Minibinder edits against a Microbulbifer DUF4174 protein

The target is a DUF4174 domain-containing protein from Microbulbifer.

Target sequence: MKSLVFTTLCLLLAQAGNAEDEGMENLSPLQWQNRILLVRSPKAAPDAEHQLRAAETAISERHLLWFLITAEGIRTNHAGTVSKQFTPNILERYFADQGTNVVLIGKDGGVKARARSLDLEAIFSLIDSMPMRREEMRRQAE

Starting binder: NKELKEVIELLEEILENGVIPTKKAADAVDEFGKYVKYKKEKGKPPDESLVEAYYEVIKNEMGKGDVKPSEDFLKEVLKEVKEVL

Modelled complex:
């Protein structure tokens, strides 16, 4: 009986590892559903993460998903898992230049802004000027 | 399709008359082209109230900036929008 339990546990651990590798690999599944804020930091970024989590309501109202990419890994408000391909794909596509640490991506998948540092009020103001956001706000007020 | 015809007229005005949109207007034109293509791929017409929102942003920003969409891109967007009519 004890040897059957060990065999079953080893199989479950192997399957759990494979499941994590099958997460989202890039931003394509989010197109037309979410705006995306990418924030790159070479160090742990507790102030940036605190700011983002403190603004949860304003972020949710704008359908905004954020990905904070740090040396310690990814922090995000995305409910699903990301694959190990996600970080290299994001860095290659959006952070090829060294002067960019913040990228805002519209629902169309287009880059709307690049910046050196996170300014959430500027990000919200830019989102609120977009045609889809203006229509969303109009519909929410009804 | 009055809203679509109005956007077509704005885009033709930018293409033909050298009206220089702001970055906000240029981004709205690019996004609108992608949106129309997306709805076409779904077999659905563009949402009329959303087309109106794009019209208003593009219209209000015309002539205020120094950013031009590429001519080739504008022609592609016009082609996609006209096919929906």
């Amino acid at each position: 009986m004890k040897s059957l339990v060990f065999t079953t546990l080893c199989l479950l651990l192997a399957q759990a590892g494979n499941a994590e590798d099958e997460g989202m690999e890039n931003l394509s599944p989010l197109q037309w559903q979410n705006r995306i804020l990418l924030v790159r930091s070479p160090k742990a970024a507790p102030d940036a993460e605190h700011q983002l989590r403190a603004a949860e309501t304003a972020i949710s109202e704008r359908h905004l998903l954020w990905f904070l990419i740090t040396a310690e890994g990814i922090r995000t408000n995305h409910a699903g898992t990301v694959s190990k391909q996600f970080t290299p794909n994001i860095l290659e596509r959006y952070f090829a230049d060294q002067g960019t640490n913040v990228v805002l991506i519209g629902k169309d998948g287009g880059v709307k802004a690049r910046a050196r540092s996170l300014d959430l009020e500027a990000i919200f103001s830019l989102i609120d000027s977009m045609p889809m956001r203006r229509e969303e706000m109009r519909r929410q007020a009804e | 399709n009055k809203e679509l015809k109005e956007v077509i007229e704005l885009l033709e005005e930018i293409l033909e008359n050298g009206v220089i949109p702001t970055k906000k207007a240029a981004d709205a034109v690019d996004e609108f082209g992608k949106y129309v293509k997306y709805k076409k791929e779904k077999g659905k017409p563009p949402d009329e109230s959303l087309v109106e929102a794009y019209y208003e942003v593009i219209k209000n920003e015309m002539g205020k900036g120094d950013v031009k969409p590429s001519e080739d891109f504008l022609k592609e967007v016009l082609k996609e929008v006209k096919e929906v009519l």

All structures and binding effects here are model predictions, and experiments could show otherwise.

The first mutant changes the binder's lysine 5 to glutamate, tyrosine 38 to histidine, glutamate 52 to lysine and asparagine 60 to glutamate. Only Tyr38, on helix 2, has a steady contact, resting against target Trp32. Predicted affinity is higher, and this becomes the working design. His38 keeps the packing and adds a hydrogen bond to Trp32, while Glu60 on helix 3 forms a salt bridge with target Arg134. Either could help, but neither is tested alone.

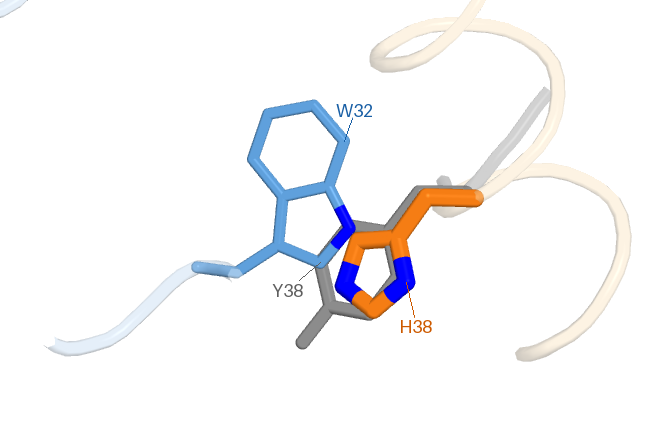
Tyrosine 38 to histidine beside target Trp32, with the old side chain gray, the new one orange and the target blue. Only one of the repeated predictions is pictured each time, with dashes for its possible hydrogen bonds; the discussion ignores those that don't recur across predictions.

Next come lysine 34 to arginine and tyrosine 35 to lysine. Both old residues lie against target Trp32; Lys34 also pairs with target Asp108, and Tyr35 reaches target Met132. Predicted binding is far weaker, and the model cannot place the binder reliably. A charge in place of a ring between two hydrophobic side chains is a plausible cause.

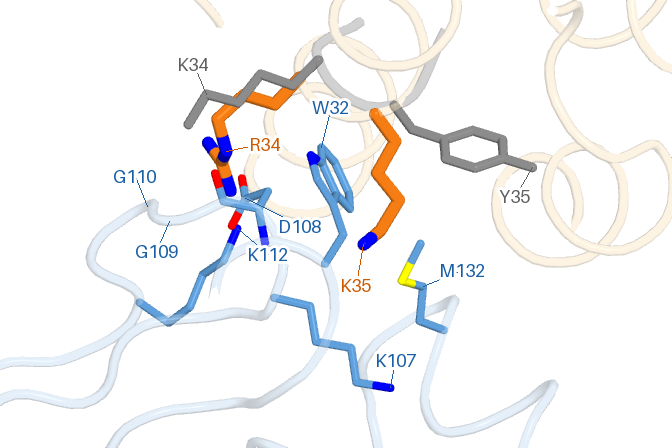
Lysine 34 to arginine and tyrosine 35 to lysine, overlaid on the working design's pose near target Trp32, Asp108 and Met132.

Another mutant changes glutamate 31 to aspartate and valine 57 to phenylalanine. Glu31 forms a salt bridge with target Lys112 and sits against target Asp108 despite their like charges. Val57, on helix 3, contacts target Pro131 and Arg134. The result is a large predicted loss. The new residues keep most of these contacts, but binder Lys23 loses its hydrogen bond to the Lys112 backbone, Tyr35 leaves Met132 and Ala53 leaves Pro131. A shorter acid and a bulkier ring may shift how the helices sit.

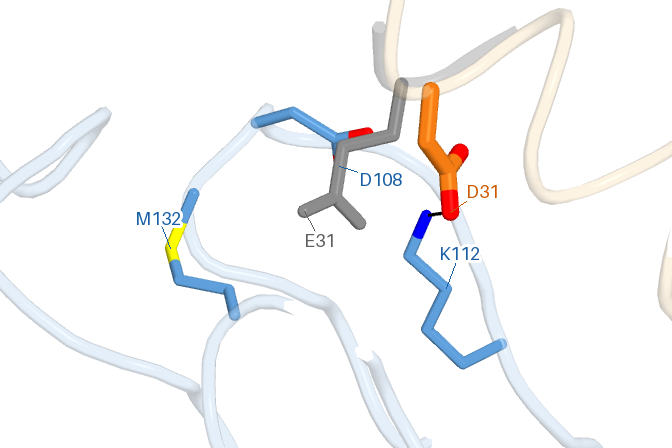
Glutamate 31 to aspartate near target Asp108, Lys112 and Met132.

Aspartate 27 to glutamate, tyrosine 35 to alanine, histidine 38 to glycine and valine 57 to arginine are tried together. Asp27 grazes target Lys112, Tyr35 and His38 cover target Trp32, and Val57 meets target Pro131. By the model, this mutant is much less likely to bind, and its position is uncertain. Removing two rings while putting a long, charged side chain against the proline probably disturbs both helices' contacts.

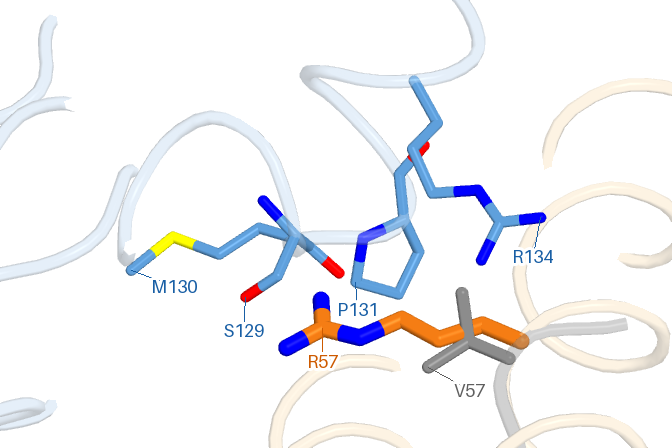
Valine 57 to arginine, overlaid on the working design's pose near target Pro131 and Arg134.

The next pair is lysine 23 to arginine and lysine 34 to tyrosine. These lysines bond to the target's Lys112 backbone and Asp108 side chain, respectively. Predicted affinity is lower. Arg23 finds no stable partner, and Tyr34 keeps only the Trp32 contact, so the lost polar interactions are the likely cost.

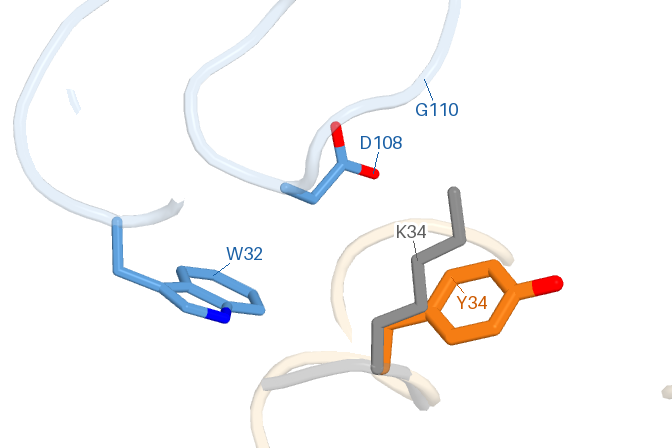
Lysine 34 to tyrosine near target Trp32 and Asp108.

Lysine 34 to arginine returns, now with glutamine replacing glutamate 60. The old residues form salt bridges with target Asp108 and Arg134. Predicted binding is essentially unchanged, and neither edit is kept. Arg34 reproduces the lysine's contacts, and Gln60 hydrogen bonds to Arg134. Since arginine is tolerated here, the earlier loss points toward Lys35.

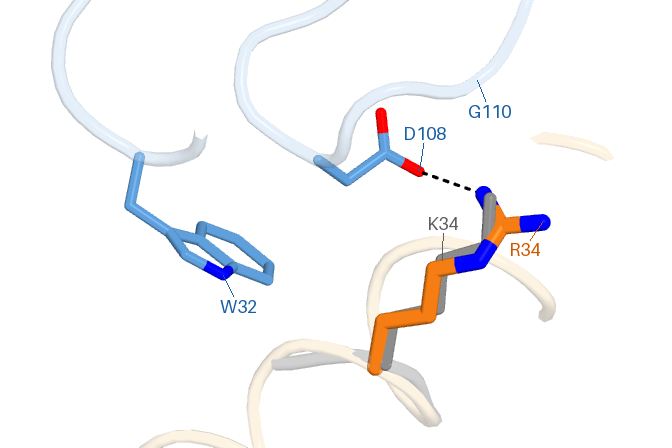
Lysine 34 to arginine near target Trp32 and Asp108.

Another mutant combines lysine 23 to glutamate, glutamate 31 to leucine, serine 49 to alanine and glutamate 56 to leucine. Lys23 and Glu31 hold target Lys112, Ser49 hydrogen bonds to target Glu135 and Arg139, and Glu56 lightly brushes target Arg134. Predicted affinity is far lower, with no dependable binding arrangement. Three edits remove polar groups facing charged target residues, which probably leaves those charges poorly satisfied.

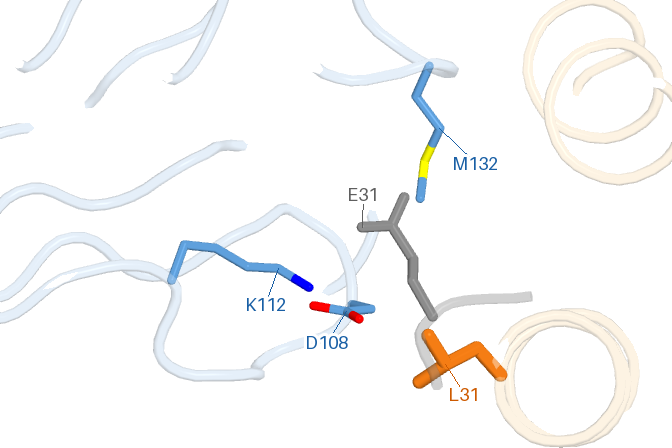
Glutamate 31 to leucine near target Asp108, Lys112 and Met132.

Glutamate 6 to lysine and lysine 42 to glutamine alter positions on helices 1 and 2 with no lasting target contact. Predicted affinity holds level, and the working design stays. The replacements also make no steady contact, which likely explains the indifference.

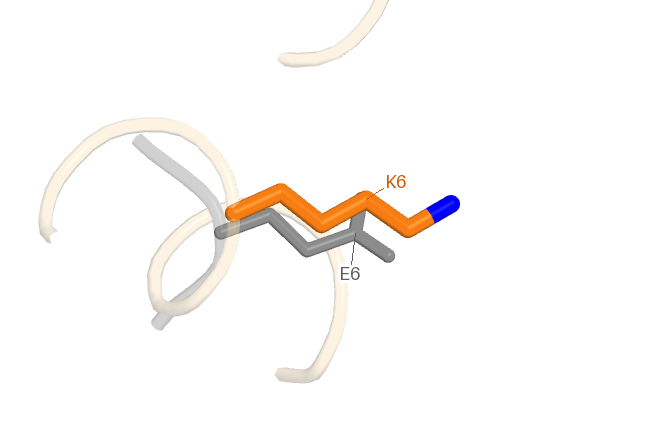
Glutamate 6 to lysine, with no target residue close enough to draw.

Next are lysine 34 to asparagine, alanine 53 to arginine, tyrosine 54 to valine and glutamate 60 to aspartate. Ala53 and Tyr54 lie on target Pro131, while Lys34 and Glu60 pair with target Asp108 and Arg134. There is no clear predicted gain or loss, and the edits are dropped. Asn34 hydrogen bonds to Asp108, and Val54 still meets Pro131. Arg53 gains a salt bridge with target Glu135 but approaches target Arg138, and Asp60 no longer reaches Arg134. These effects may cancel.

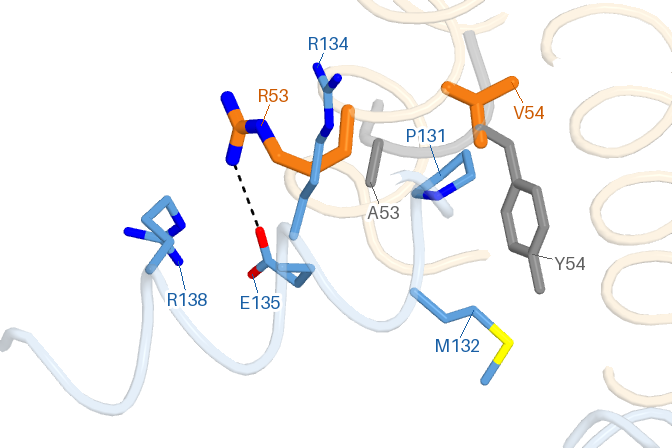
Alanine 53 to arginine and tyrosine 54 to valine near target Pro131, Arg134, Glu135 and Arg138.

Glutamate 31 to valine, lysine 34 to leucine, leucine 50 to methionine and alanine 53 to aspartate follow. Glu31 and Lys34 pair with target Lys112 and Asp108, Leu50 rests on target Met132 and Glu135, and Ala53 on target Pro131. Predicted binding is much weaker, and the model settles on no trustworthy placement. Two salt bridges become impossible and an acid arrives beside the proline, any of which could contribute.

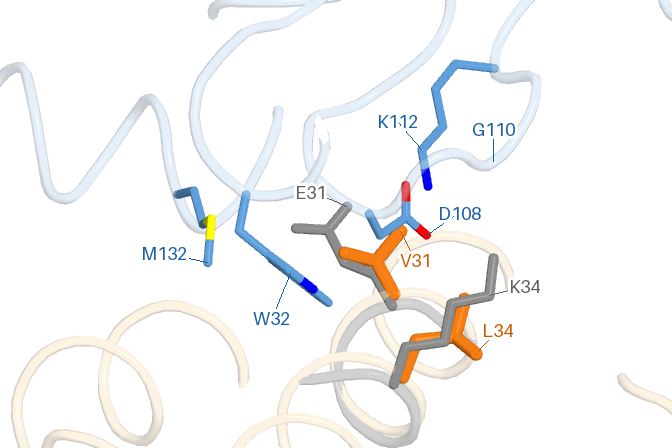
Glutamate 31 to valine and lysine 34 to leucine, overlaid on the working design's pose near target Trp32, Asp108 and Lys112.

The next mutant changes alanine 28 to arginine and leucine 50 to tryptophan. Ala28, on helix 2, just reaches target Pro131, and Leu50 contacts target Met132 and Glu135. A large predicted loss follows. Both new residues touch more of the target, but Arg28 brings positive charge near target Lys112, and binder Lys23 loses its backbone hydrogen bond. Repulsion and crowding may outweigh the added contact.

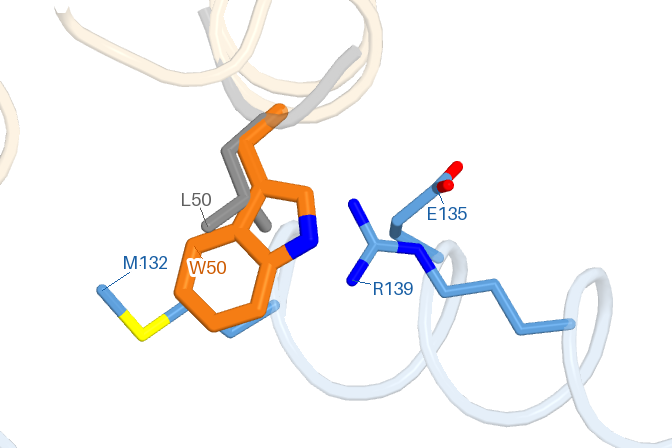
Leucine 50 to tryptophan near target Met132, Glu135 and Arg139.

Alanine 28 to tryptophan is paired with glutamate 56 to serine. The old residues only skim target Pro131 and Arg134, respectively. The model makes this mutant less likely to bind. Trp28 lies against Pro131, Ser56 has no steady partner, and binder Lys23 and Ser49 lose hydrogen bonds to target Lys112 and Arg139. Bulk at position 28 may again displace the binder.

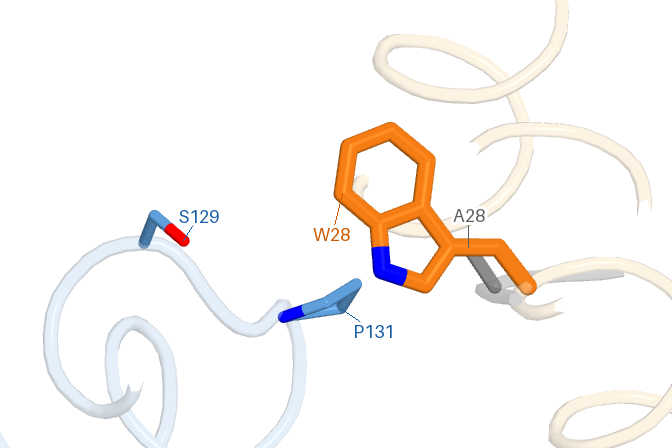
Alanine 28 to tryptophan near target Ser129 and Pro131.

Tyrosine 54 to leucine and valine 57 to alanine shrink two residues touching target Pro131, with Val57 also touching target Arg134. Predicted affinity is much lower. Both replacements still reach the proline, but Ala57 misses Arg134, binder Ala53 leaves Pro131, and binder Lys23 and Glu31 lose their bonds to target Lys112. Since valine was tolerated at 54, the smaller residue at 57 is the likelier cause.

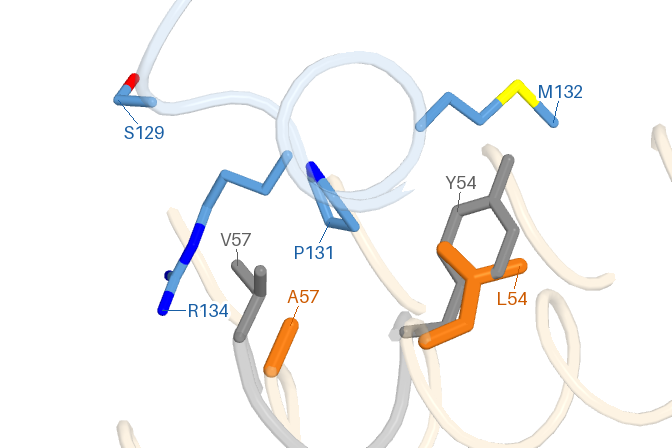
Tyrosine 54 to leucine and valine 57 to alanine near target Pro131, Met132 and Arg134.

Next come alanine 26 to leucine, on helix 2, and valine 67 to isoleucine, in a loop. Neither old residue has a steady target contact. Predicted binding is stronger, and both edits enter the working design. The new residues also stay clear of the target, though binder Glu56 now forms a salt bridge with target Arg134. Better packing within the binder is possible, but the contacts do not establish a cause.

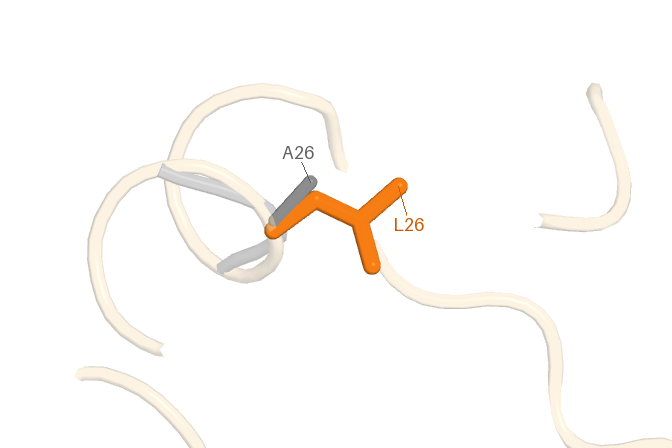
Alanine 26 to leucine, with no target residue close enough to draw.

On this background, a mutant makes glutamate 5 to lysine, histidine 38 to arginine, lysine 40 to arginine and aspartate 66 to asparagine. Only His38 touches the target, at Trp32, now without its hydrogen bond. Predicted affinity is about the same, and nothing is carried forward. Arg38 also lies against Trp32, suggesting that packing here does not require a ring.

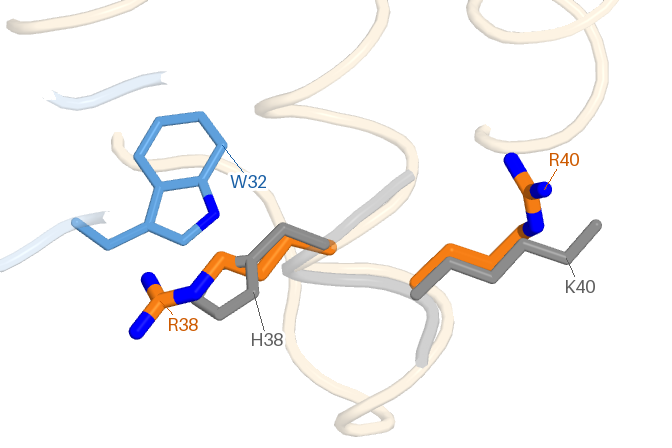
Histidine 38 to arginine and lysine 40 to arginine, with target Trp32.

Lysine 23 to tyrosine, aspartate 30 to arginine, leucine 50 to methionine and valine 57 to phenylalanine come next. Lys23 now only grazes target Lys112, Asp30 sits near the like-charged target Asp108, and Leu50 and Val57 cover the target helix around Pro131 and Met132. The predicted loss is large. Tyr23 and Arg30 find no partner. Met50 and Phe57 keep their contacts, but binder Ala53 again leaves Pro131 and Glu56 loses its bridge to target Arg134. Phe57 may be too bulky, though it is never tested alone.

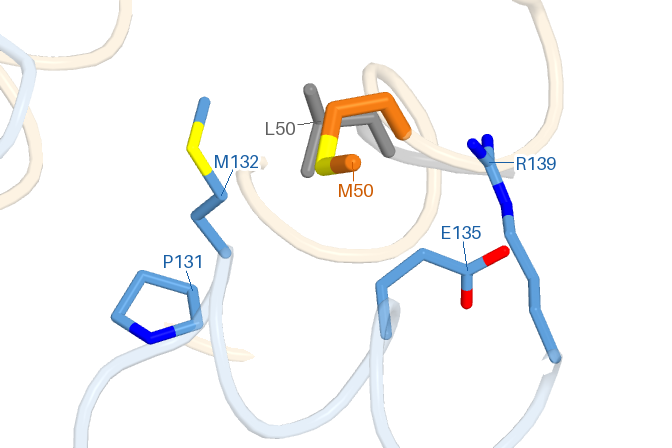
Leucine 50 to methionine near target Pro131, Met132, Glu135 and Arg139.

Tyrosine 35 to alanine and histidine 38 to methionine replace two rings on target Trp32, of which Tyr35 also contacts target Met132. Predicted binding shows no real change, so the working design stands. Both new residues touch Trp32, and binder Glu31 picks up Met132. The tyrosine thus seems dispensable here, and the earlier loss with Ala35 probably involved its companion edits.

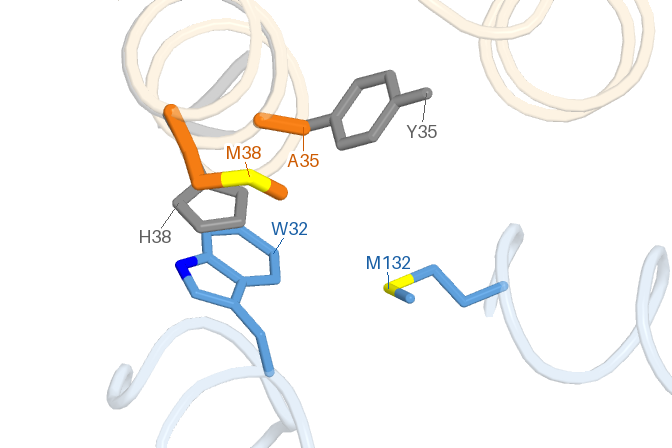
Tyrosine 35 to alanine and histidine 38 to methionine near target Trp32 and Met132.

Aspartate 27 to asparagine accompanies glutamate 31 to aspartate. Asp27 is at the edge of target Lys112, and Glu31 pairs with it. Predicted affinity is lower. Asn27 makes no steady contact. Asp31 keeps the salt bridge, but binder Lys34 loses its Trp32 packing and Asp108 bridge and approaches the like-charged Lys112. The shorter acid may pull helix 2 out of position.

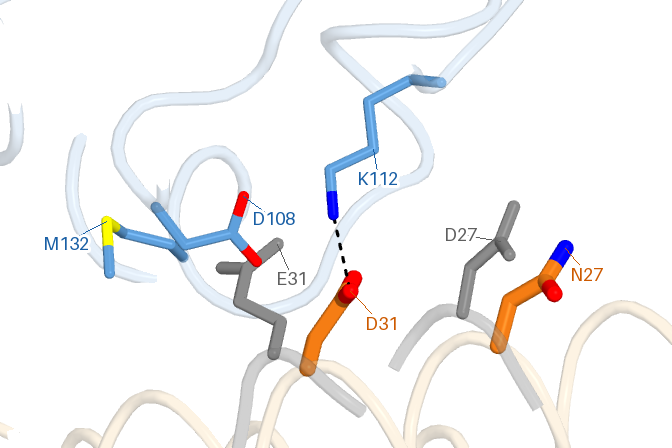
Aspartate 27 to asparagine and glutamate 31 to aspartate near target Asp108, Lys112 and Met132.

Another mutant changes aspartate 30 to tyrosine and tyrosine 35 to methionine. Asp30 neighbors target Asp108, and Tyr35 spans target Trp32 and Met132. Predicted binding is weaker. Tyr30 has no steady contact, Met35 keeps only Trp32, and binder Glu56 loses salt bridges to target Arg134 and Arg138. The contacts do not explain how the effect reaches helix 3.

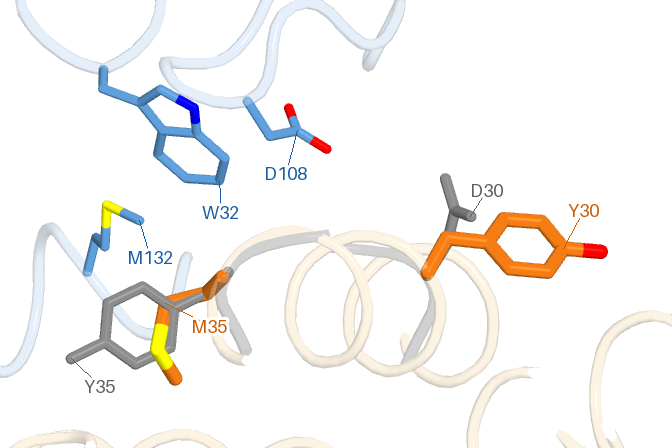
Aspartate 30 to tyrosine and tyrosine 35 to methionine near target Trp32, Asp108 and Met132.

The best design is the working design carrying Glu5, Leu26, His38, Lys52, Glu60 and Ile67. Its predicted affinity is far higher than that of the start, and its interface is modelled with confidence.

Final binder: NKELEEVIELLEEILENGVIPTKKALDAVDEFGKYVKHKKEKGKPPDESLVKAYYEVIKEEMGKGDIKPSEDFLKEVLKEVKEVL

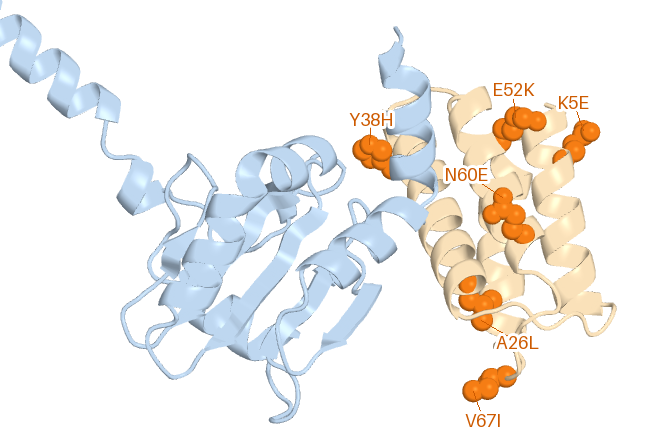
The final complex, with the target pale blue, the binder pale orange and side chains that differ from the start as orange spheres.

The predictions favor a binder that grips this target with two helices, though grouped edits leave individual contributions uncertain. On helix 2, they favor glutamate at 31 for target Lys112, and lysine, arginine or asparagine at 34 for target Asp108. Positions 35 and 38 cover target Trp32 and accept several side chains, although lysine at 35 looks unsuitable. On helix 3, they favor moderate hydrophobic residues, Leu50 and Val57, against target Met132 and Pro131, with more latitude at 53 and 54. Around these, binder Asp47, Ser49, Glu56 and Glu60 meet target Arg134, Arg138 and Arg139, and glutamine also serves at 60. Behind the interface, Leu26 and Ile67 are favored as a pair.

The predictions argue against bulk at 28, a shorter or nonpolar residue at 31, and any of the tested replacements for Leu50 or Val57. Every mutant replacing Lys23 or Asp30 also shows a predicted loss, so even the apparent charge clash at 30 is no easy route to stronger predicted binding.